Binding this sterol carrier protein from Planococcaceae means covering a greasy patch with a charged rim. Three neighbouring phenylalanines project from a helix, with leucines on a second helix and lysines and an aspartate nearby. The binder, an antibody Fv, has to bury the rings while accommodating the charges.

Target: MSGVAINNLIEKIDQDGSGLRGYKNTIQFEFTDVGETYNVQFLEDKAVVVDEVERAACVVQITSENFEKLVAGELNPQTAFFFGKIKAKGDLSQLLKLSSILDYYQK

Starting design: VH: EVQLVQSGAEVKKPGESLRISCKGSGYTFTSSYIEWVRQMPGKGLEWMGDIDSGDSDTNYSPSFQGHVTISADKSISTAYLQWSSLKASDTAMYYCARVDVKDLKLFDYWGQGTLVTVSS VL: DIVMTQTPLSLPVTPGEPASISCKSSQSLLHEGFEIEFLTWYLQKPGQSPQLLIYWVSDRASGVPDRFSGSGSGTDFTLKISRVEAEDVGVYYCQNTLEGLATFGQGTKLEIK

Predicted complex (target, then binder):
């Protein structure tokens, strides 16, 4: 389930927030295969899911299966964007920040 | 020695089904996309869609969505382009091409083409 | 959806002379957070499959002579041939890929006078 992968990432960030390198922004994940949406706030050294946001910096559209691949290091965000496995709206530079965060928290 | 070898020319009638193939060799088939391109007689290149040979994820051009089906059989390193009901306007040359997911040099190798003729 | 527009559509050239082909996109191909513009040029010689010529705006594919060069950024891109040879005859296509969708220009037919 898509929420499990998000919660697992958040737990890793809560245990060691240094991988954010002070990142403060909100990314909205839309899971197109299951119709679920998660707003993840990165708060410099931790992250939380929130029910409502005024405006996310970036909206990322992805299937839950591909998101699991992203967090597992099996899918590169830039390659995924090229092939359309990720679609994004808003500030697209946040995909590089997301990639950096995911790289840090992958085993 | 990357090669893409396509199935032979086809002569069909409107309303018939057809599946043409593109077999890749000389590289890891599942680490690539296979792209399909139409060229109508005397016209330019039109991208139809593609498939991730590893997981069968597809993209279609809006102009071809619902009109063709792209599939792959990774056990024999082969991608397919299929019509359920051909039209005379489907008369064209059809190319497959490869994109290496690691290299992203776009369509770096092309098949020889498959000529499809649809006429009464 | 991105439209790729090539000019000219027909380009007669005297051997040994330069040639220049323009490709313009309806949207910028330059994206914040990405280092690469995926603007590609192909050559389709008479009776042949297309072949990769230039990728990432300016990088020549293997075996492509250095008389071919690509340049540009954003919405405006150019393919140049410094000295046209008889083997350069064919149709040149620019192409962009964005978010899994590819788009070709209309083609520029290069002919020797």
């Amino acid at each position: 389930m898509s929420g499990v992968a998000i919660n697992n990432l958040i737990e890793k960030i809560d245990q060691d927030g240094s991988g954010l390198r002070g990142y403060k922004n909100t990314i909205q994940f839309e899971f197109t295969d299951v119709g679920e949406t998660y707003n993840v706030q990165f708060l410099e050294d931790k992250a939380v899911v929130v029910d409502e946001v005024e405006r996310a910096a970036c909206v990322v559209q992805i299937t839950s299966e591909n998101f699991e691949k992203l967090v597992a290091g099996e899918l590169n965000p830039q390659t995924a964007f090229f092939f359309g496995k990720i679609k994004a709206k808003g500030d697209l530079s946040q995909l590089l920040k997301l990639s950096s965060i995911l790289d840090y928290y992958q085993k | 020695e990357v090669q893409l070898v396509q199935s032979g020319a086809e002569v069909k009638k409107p309303g018939e089904s057809l599946r043409i193939s593109c077999k890749g060799s000389g590289y890891t088939f599942t680490s690539s996309y296979i792209e399909w391109v139409r060229q109508m007689p005397g016209k330019g290149l039109e991208w139809m869609g593609d498939i991730d040979s590893g997981d069968s994820d597809t993209n279609y051009s809006p102009s071809f969505q619902g009109h063709v089906t792209i599939s792959a059989d990774k056990s024999i390193s082969t991608a397919y382009l299929q019509w359920s009901s051909l039209k005379a306007s489907d008369t064209a040359m059809y190319y497959c091409a490869r994109v290496d997911v690691k290299d992203l040099k776009l369509f770096d190798y092309w098949g020889q083409g498959t000529l499809v003729t649809v006429s009464s | 959806d991105i439209v790729m527009t090539q000019t000219p559509l027909s380009l007669p050239v005297t051997p040994g002379e330069p040639a220049s082909i323009s490709c313009k996109s309806s949207q910028s191909l330059l994206h914040e957070g990405f280092e690469i513009e995926f603007l590609t040029w192909y050559l389709q010689k008479p009776g042949q499959s297309p072949q990769l010529l230039i990728y990432w705006v300016s990088d020549r594919a293997s075996g492509v002579p250095d008389r071919f060069s690509g340049s540009g950024s954003g919405t405006d891109f150019t393919l140049k041939i410094s000295r046209v040879e008889a083997e350069d005859v064919g149709v040149y296509y620019c192409q962009n890929t964005l978010e899994g969708l590819a788009t070709f220009g209309q083609g520029t037919k290069l002919e020797i006078k």

Numbering runs sequentially along each chain. Every structure and outcome here is computed, and none has been confirmed by experiment.

At the start, heavy-chain CDR-H3 lies against target F82 and F83, CDR-H2 aspartates pair with target K69 and K85, and light-chain loops meet target Q78, F81, F82 and L95. Each mutant is compared with the baseline, the best design so far.

## Mutant 1

Heavy-chain Y33 rests on target F83, light-chain G33 grazes target Q78, S93 and L96, and light-chain T97 contacts target F82. Could heavy-chain Y33D with light-chain G33D/T97S boost binding?

Prediction: No, it likely reduces binding sharply, and no reliable complex emerges. Two new carboxylates near greasy surfaces may be costly to bury, but the three swaps cannot be judged separately.

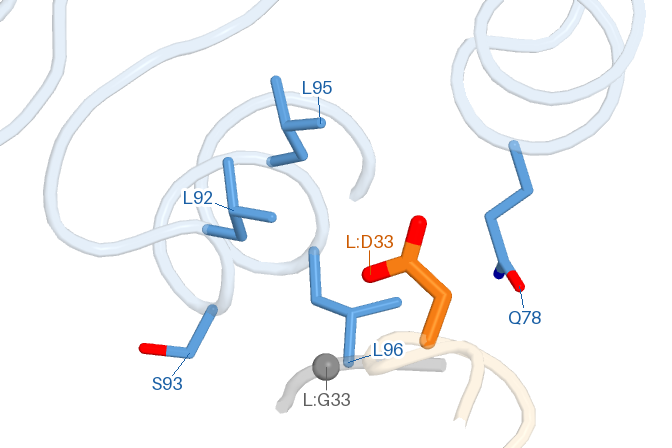
Light-chain G33D is laid onto the baseline pose near target Q78, S93 and L96, with the old side chain gray, the new one orange and target residues blue. Throughout, dashed lines are the polar contacts of just the one model drawn; the discussion ignores those that don't recur across predictions.

## Mutant 2

Heavy-chain Y33, in CDR-H1, sets its ring against target F83. What does Y33E alone do to binding?

Prediction: It weakens binding greatly, leaving no dependable pose. Glutamate probably replaces a useful nonpolar contact with a charge that target F83 cannot satisfy.

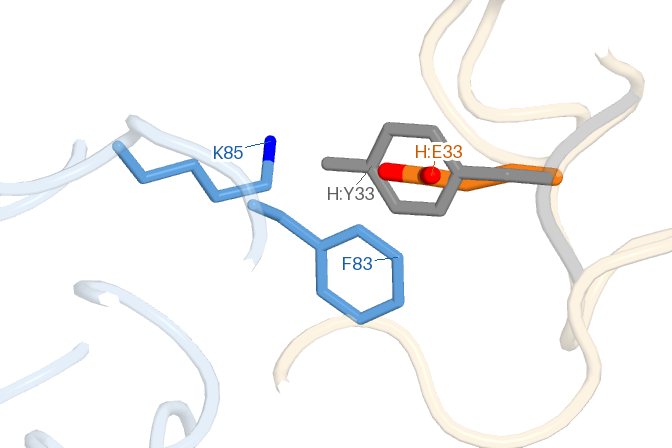
Heavy-chain Y33E is laid onto the baseline pose beside target F83 and K85.

## Mutant 3

In CDR-L1, light-chain G33 hardly reaches the target, F34 lies on target Q78, F81 and L95, and F38 meets target F82. Does light-chain G33F/F34E/F38R cost us any binding?

Prediction: No, it gains binding and becomes the baseline. Light-chain F33 now spreads across target P77, Q78, F81, L95, L96 and S99, while light-chain E34 touches target F81 and light-chain R38 keeps the contact with target F82. The new ring plausibly fills space between the helices, though the gain belongs to the three swaps together.

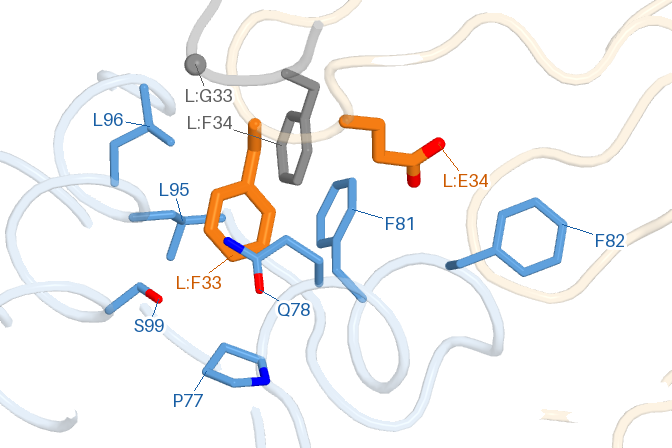
Light-chain G33F/F34E is shown with target P77, Q78, F81, F82, L95, L96 and S99.

## Mutant 4

Light-chain F33 bridges target P77, Q78 and F81 on one helix and L95, L96 and S99 on the other. Is F33S bad news for binding?

Prediction: Yes, binding suffers badly, and the complex cannot be placed with confidence. Small, polar serine probably leaves this greasy patch uncovered, now that light-chain position 34 has no ring either.

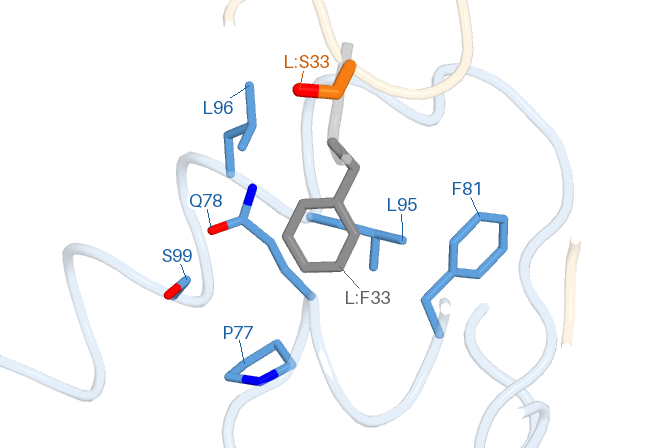
Light-chain F33S is shown among target P77, Q78, F81, L95, L96 and S99.

## Mutant 5

Heavy-chain L106, in CDR-H3, leans on target F82. Could L106P improve binding?

Prediction: No, binding likely falls steeply, with no trustworthy pose. Proline has less reach than leucine and restricts the backbone, so it may both lose this contact and distort the loop.

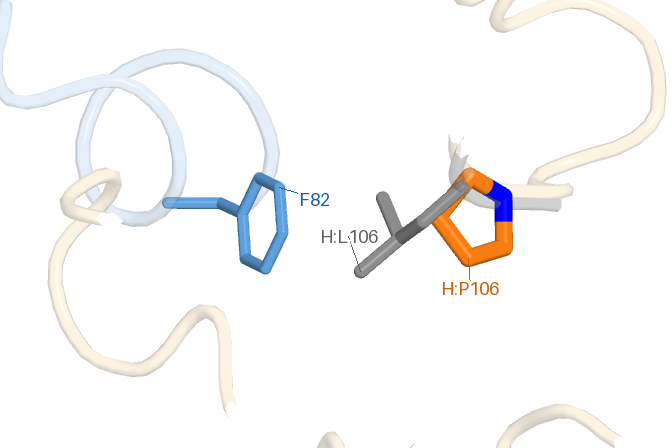
Heavy-chain L106P is laid onto the baseline pose next to target F82.

## Mutant 6

Light-chain T97, in CDR-L3, also touches target F82. What does T97Q do to binding?

Prediction: It strengthens binding, and the swap joins the baseline. Glutamine keeps the contact, and light-chain E99 gains a backbone-to-backbone hydrogen bond with target F82. The longer side chain may settle the loop into a better fit.

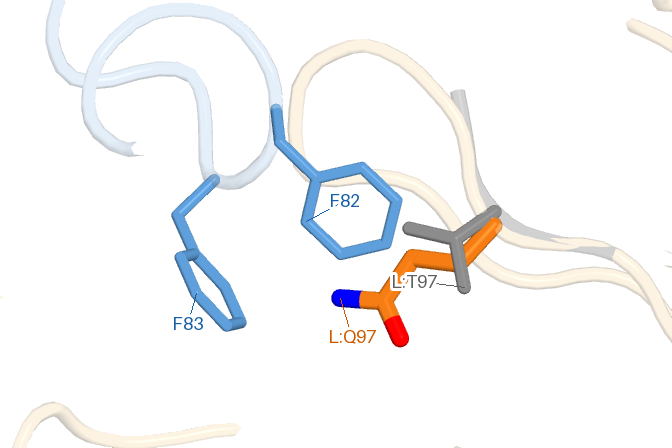
Light-chain T97Q is shown beside target F82 and F83.

## Mutant 7

Heavy-chain Y33 contacts target F83, and heavy-chain D52 forms a salt bridge with target K85. Light-chain E32 hydrogen-bonds to the backbone of target S93 but sits near the like charge of target D91. Does heavy-chain Y33F/D52Q with light-chain E32F carry a cost?

Prediction: Yes, much binding is lost, and no credible pose remains. Removing the salt bridge and hydrogen bond may outweigh any relief from repulsion, but no single swap can be blamed.

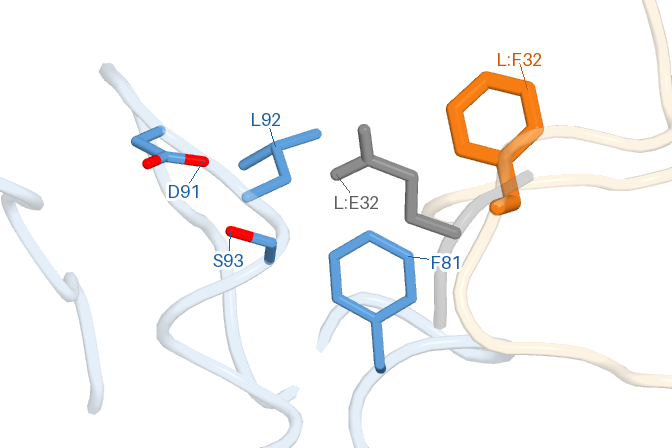
Light-chain E32F is laid onto the baseline pose near target F81, D91, L92 and S93.

## Mutant 8

Light-chain F33 covers target P77, Q78, F81, L95 and L96 in the current baseline. Is F33A a setback for binding?

Prediction: Yes, binding drops. Alanine reaches only target F81 and L95, and a new contact between heavy-chain V101 and target T79 does not compensate. A methyl group may suit this nonpolar spot better than serine's hydroxyl, yet it covers much less than a ring.

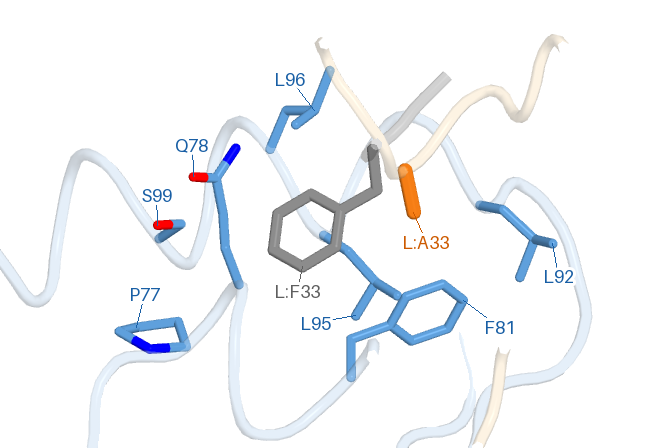
Light-chain F33A is shown with target P77, Q78, F81, L92, L95, L96 and S99.

## Mutant 9

Heavy-chain D52, in CDR-H2, pairs its charge with target K85. Could D52Y raise affinity?

Prediction: No, affinity likely plunges, and no convincing complex forms. Tyrosine cannot replace the salt bridge, and its bulk may crowd the lysine.

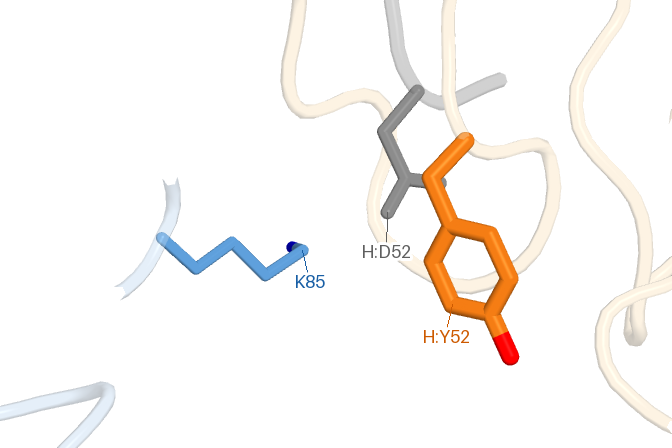
Heavy-chain D52Y is shown next to target K85.

## Mutant 10

Light-chain E99 lies against target F81, and its backbone hydrogen-bonds to that of target F82. How does E99M affect binding?

Prediction: Binding holds about steady, so the baseline stays. Methionine touches target F81 and K87, suggesting that the charge is dispensable when another long side chain supplies the packing.

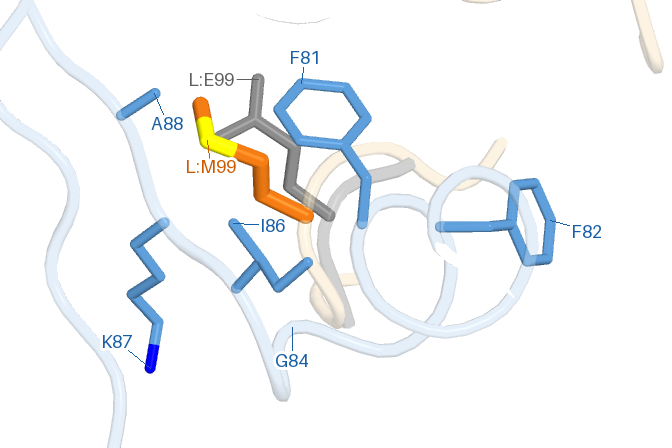
Light-chain E99M is shown with target F81, F82, G84, I86, K87 and A88.

## Mutant 11

Heavy-chain D57 is one of three CDR-H2 aspartates forming salt bridges with target K85. Does D57W cost us any binding?

Prediction: No, binding improves, giving a new baseline. Tryptophan lies across target T63, G84 and K85 and hydrogen-bonds to the backbone of target F83. Heavy-chain V101 also picks up target T79, and light-chain L98 picks up target F82. With two aspartates still serving the lysine, a broad ring is probably worth more than a third charge.

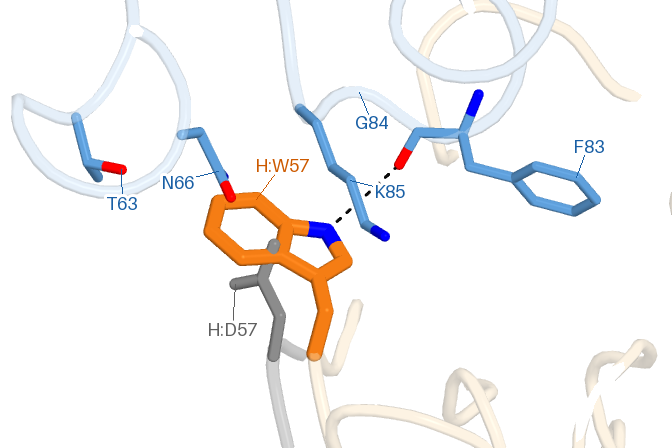
Heavy-chain D57W is shown against target T63, N66, F83, G84 and K85.

## Mutant 12

Heavy-chain Y33 still rests on target F83. Is Y33I bad news for binding?

Prediction: Yes, binding declines. Isoleucine keeps the contact, but heavy-chain D55 loses its salt bridge with target K69, and heavy-chain V101 leaves target T79. Being nonpolar seems insufficient here, and tyrosine's shape may help align the surrounding loops.

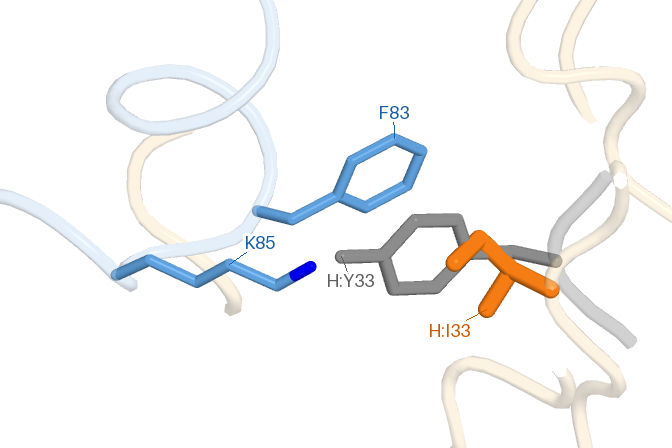
Heavy-chain Y33I is shown beside target F83 and K85.

## Mutant 13

Heavy-chain D52 keeps its salt bridge to target K85, now with heavy-chain W57 alongside. Could D52L boost binding?

Prediction: No, it likely cuts binding severely, leaving the pose uncertain. Leucine branches like aspartate but is uncharged. Together with the tyrosine result, this suggests that the position needs its negative charge.

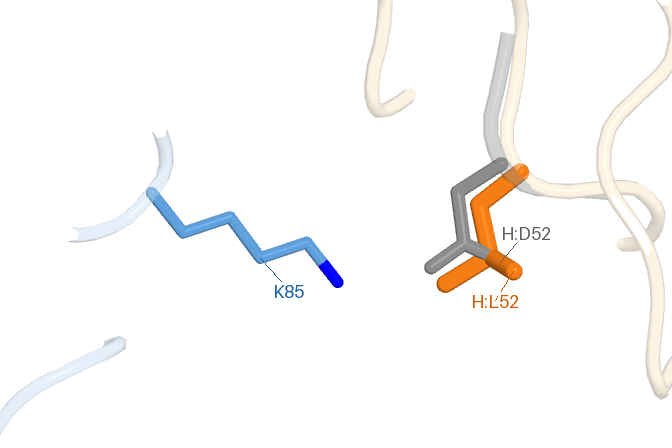
Heavy-chain D52L is laid onto the baseline pose beside target K85.

## Mutant 14

Light-chain L98 touches target F82. What does L98F do to binding?

Prediction: Nothing notable happens, and the baseline is unchanged. The ring contacts target F81 instead, while light-chain E99 gains contact with target K87 and a hydrogen bond to the backbone of target A88. Light-chain E32 loses both its hydrogen bond to target S93 and its unfavorable closeness to target D91. These shifts appear to cancel.

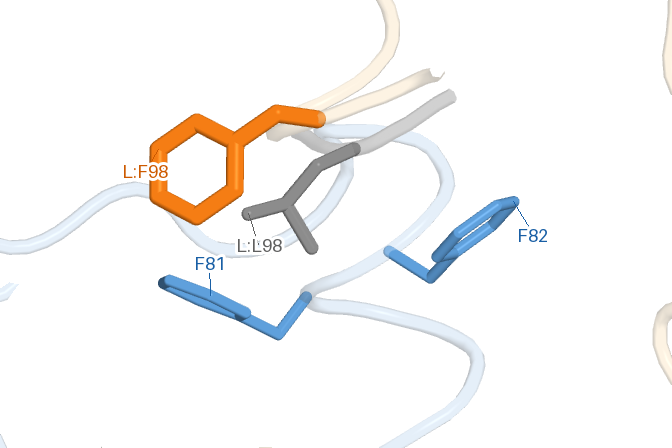
Light-chain L98F is shown with target F81 and F82.

## Mutant 15

Heavy-chain W57 covers target T63, G84 and K85 and bonds to the backbone of target F83. Light-chain H31 touches target F81 and L92, and light-chain L98 meets target F82. Does heavy-chain W57Y with light-chain H31M/L98M sacrifice any binding?

Prediction: Yes, binding is reduced. Tyrosine stays on target G84 and K85 but misses T63, and its hydrogen bond goes to the G84 backbone. Light-chain M31 retains only target F81, and light-chain M98 just brushes target F82. Thinner packing at all three sites may share the blame.

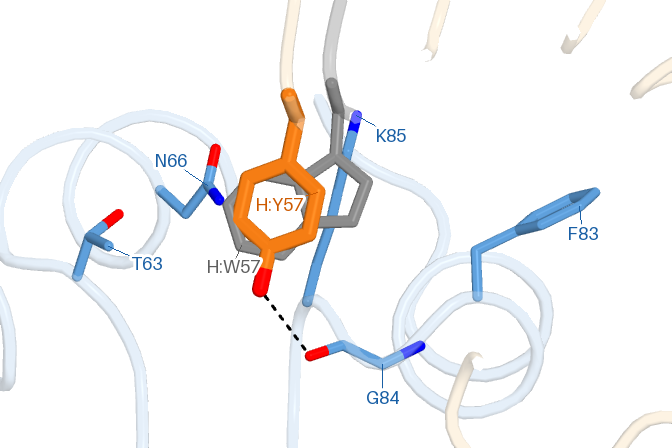
Heavy-chain W57Y is shown with target T63, N66, F83, G84 and K85.

## Mutant 16

Heavy-chain Y33 contacts target F83, heavy-chain L104 spans target F82 and F83, and light-chain E99 touches target F81 while bonding to the F82 backbone. Is heavy-chain Y33Q/L104E with light-chain E99V a setback?

Prediction: Yes, binding suffers. Valine preserves the light-chain contacts and glutamine still meets target F83, but heavy-chain E104 misses target F82. Heavy-chain D55, W57 and V101 lose their links to target K69, the F83 backbone and T79, respectively. Polar side chains against the rings are a plausible cause, though no swap is isolated.

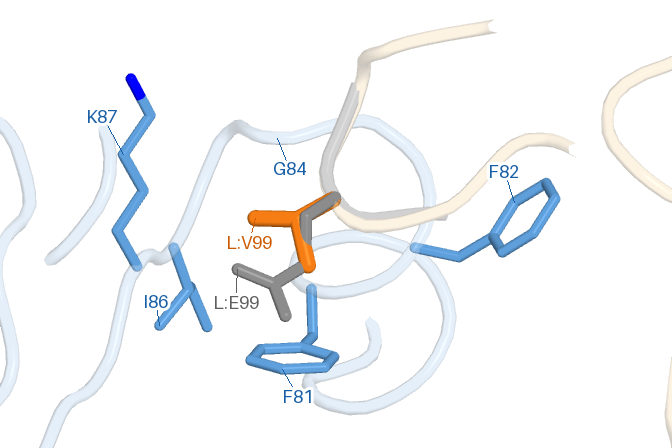
Light-chain E99V is shown with target F81, F82, G84, I86 and K87.

## What the target wants

The best design is mutant 11, carrying heavy-chain D57W and light-chain G33F/F34E/F38R/T97Q. Its interface is modelled confidently, and its predicted binding is far better than the starting design's.

Final design: VH: EVQLVQSGAEVKKPGESLRISCKGSGYTFTSSYIEWVRQMPGKGLEWMGDIDSGDSWTNYSPSFQGHVTISADKSISTAYLQWSSLKASDTAMYYCARVDVKDLKLFDYWGQGTLVTVSS VL: DIVMTQTPLSLPVTPGEPASISCKSSQSLLHEFEEIERLTWYLQKPGQSPQLLIYWVSDRASGVPDRFSGSGSGTDFTLKISRVEAEDVGVYYCQNQLEGLATFGQGTKLEIK

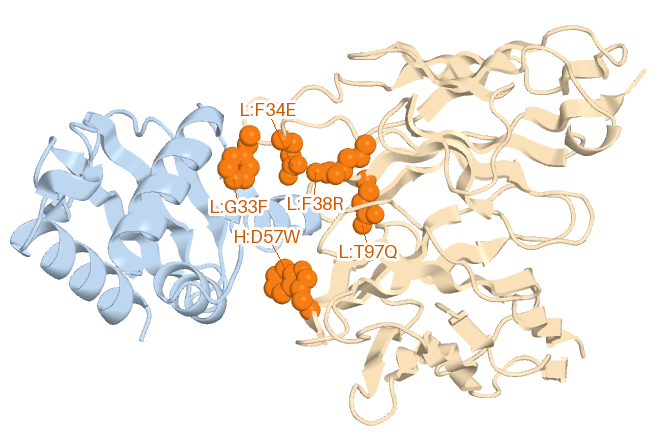
The final complex shows the target in pale blue, the binder in pale orange and side chains changed from the start as orange spheres.

The predictions favor enclosing target F82 and F83 with tyrosine at heavy-chain 33 and nonpolar CDR-H3 side chains, including leucines at 104 and 106. They favor a large ring at light-chain 33, between target F81 and the L95/L96 helix, and glutamine at light-chain 97, beside the CDR-L3 backbone bonds to target F82.

At the rim, they favor aspartate at heavy-chain 52 for target K85, with heavy-chain D55 reaching both lysines and tryptophan at heavy-chain 57 covering target T63, G84 and K85. Light-chain 98 and 99 appear more tolerant, accepting phenylalanine and methionine respectively. The changes to avoid are an acid at heavy-chain 33, loss of the charge at heavy-chain 52, proline at heavy-chain 106 and a small side chain at light-chain 33.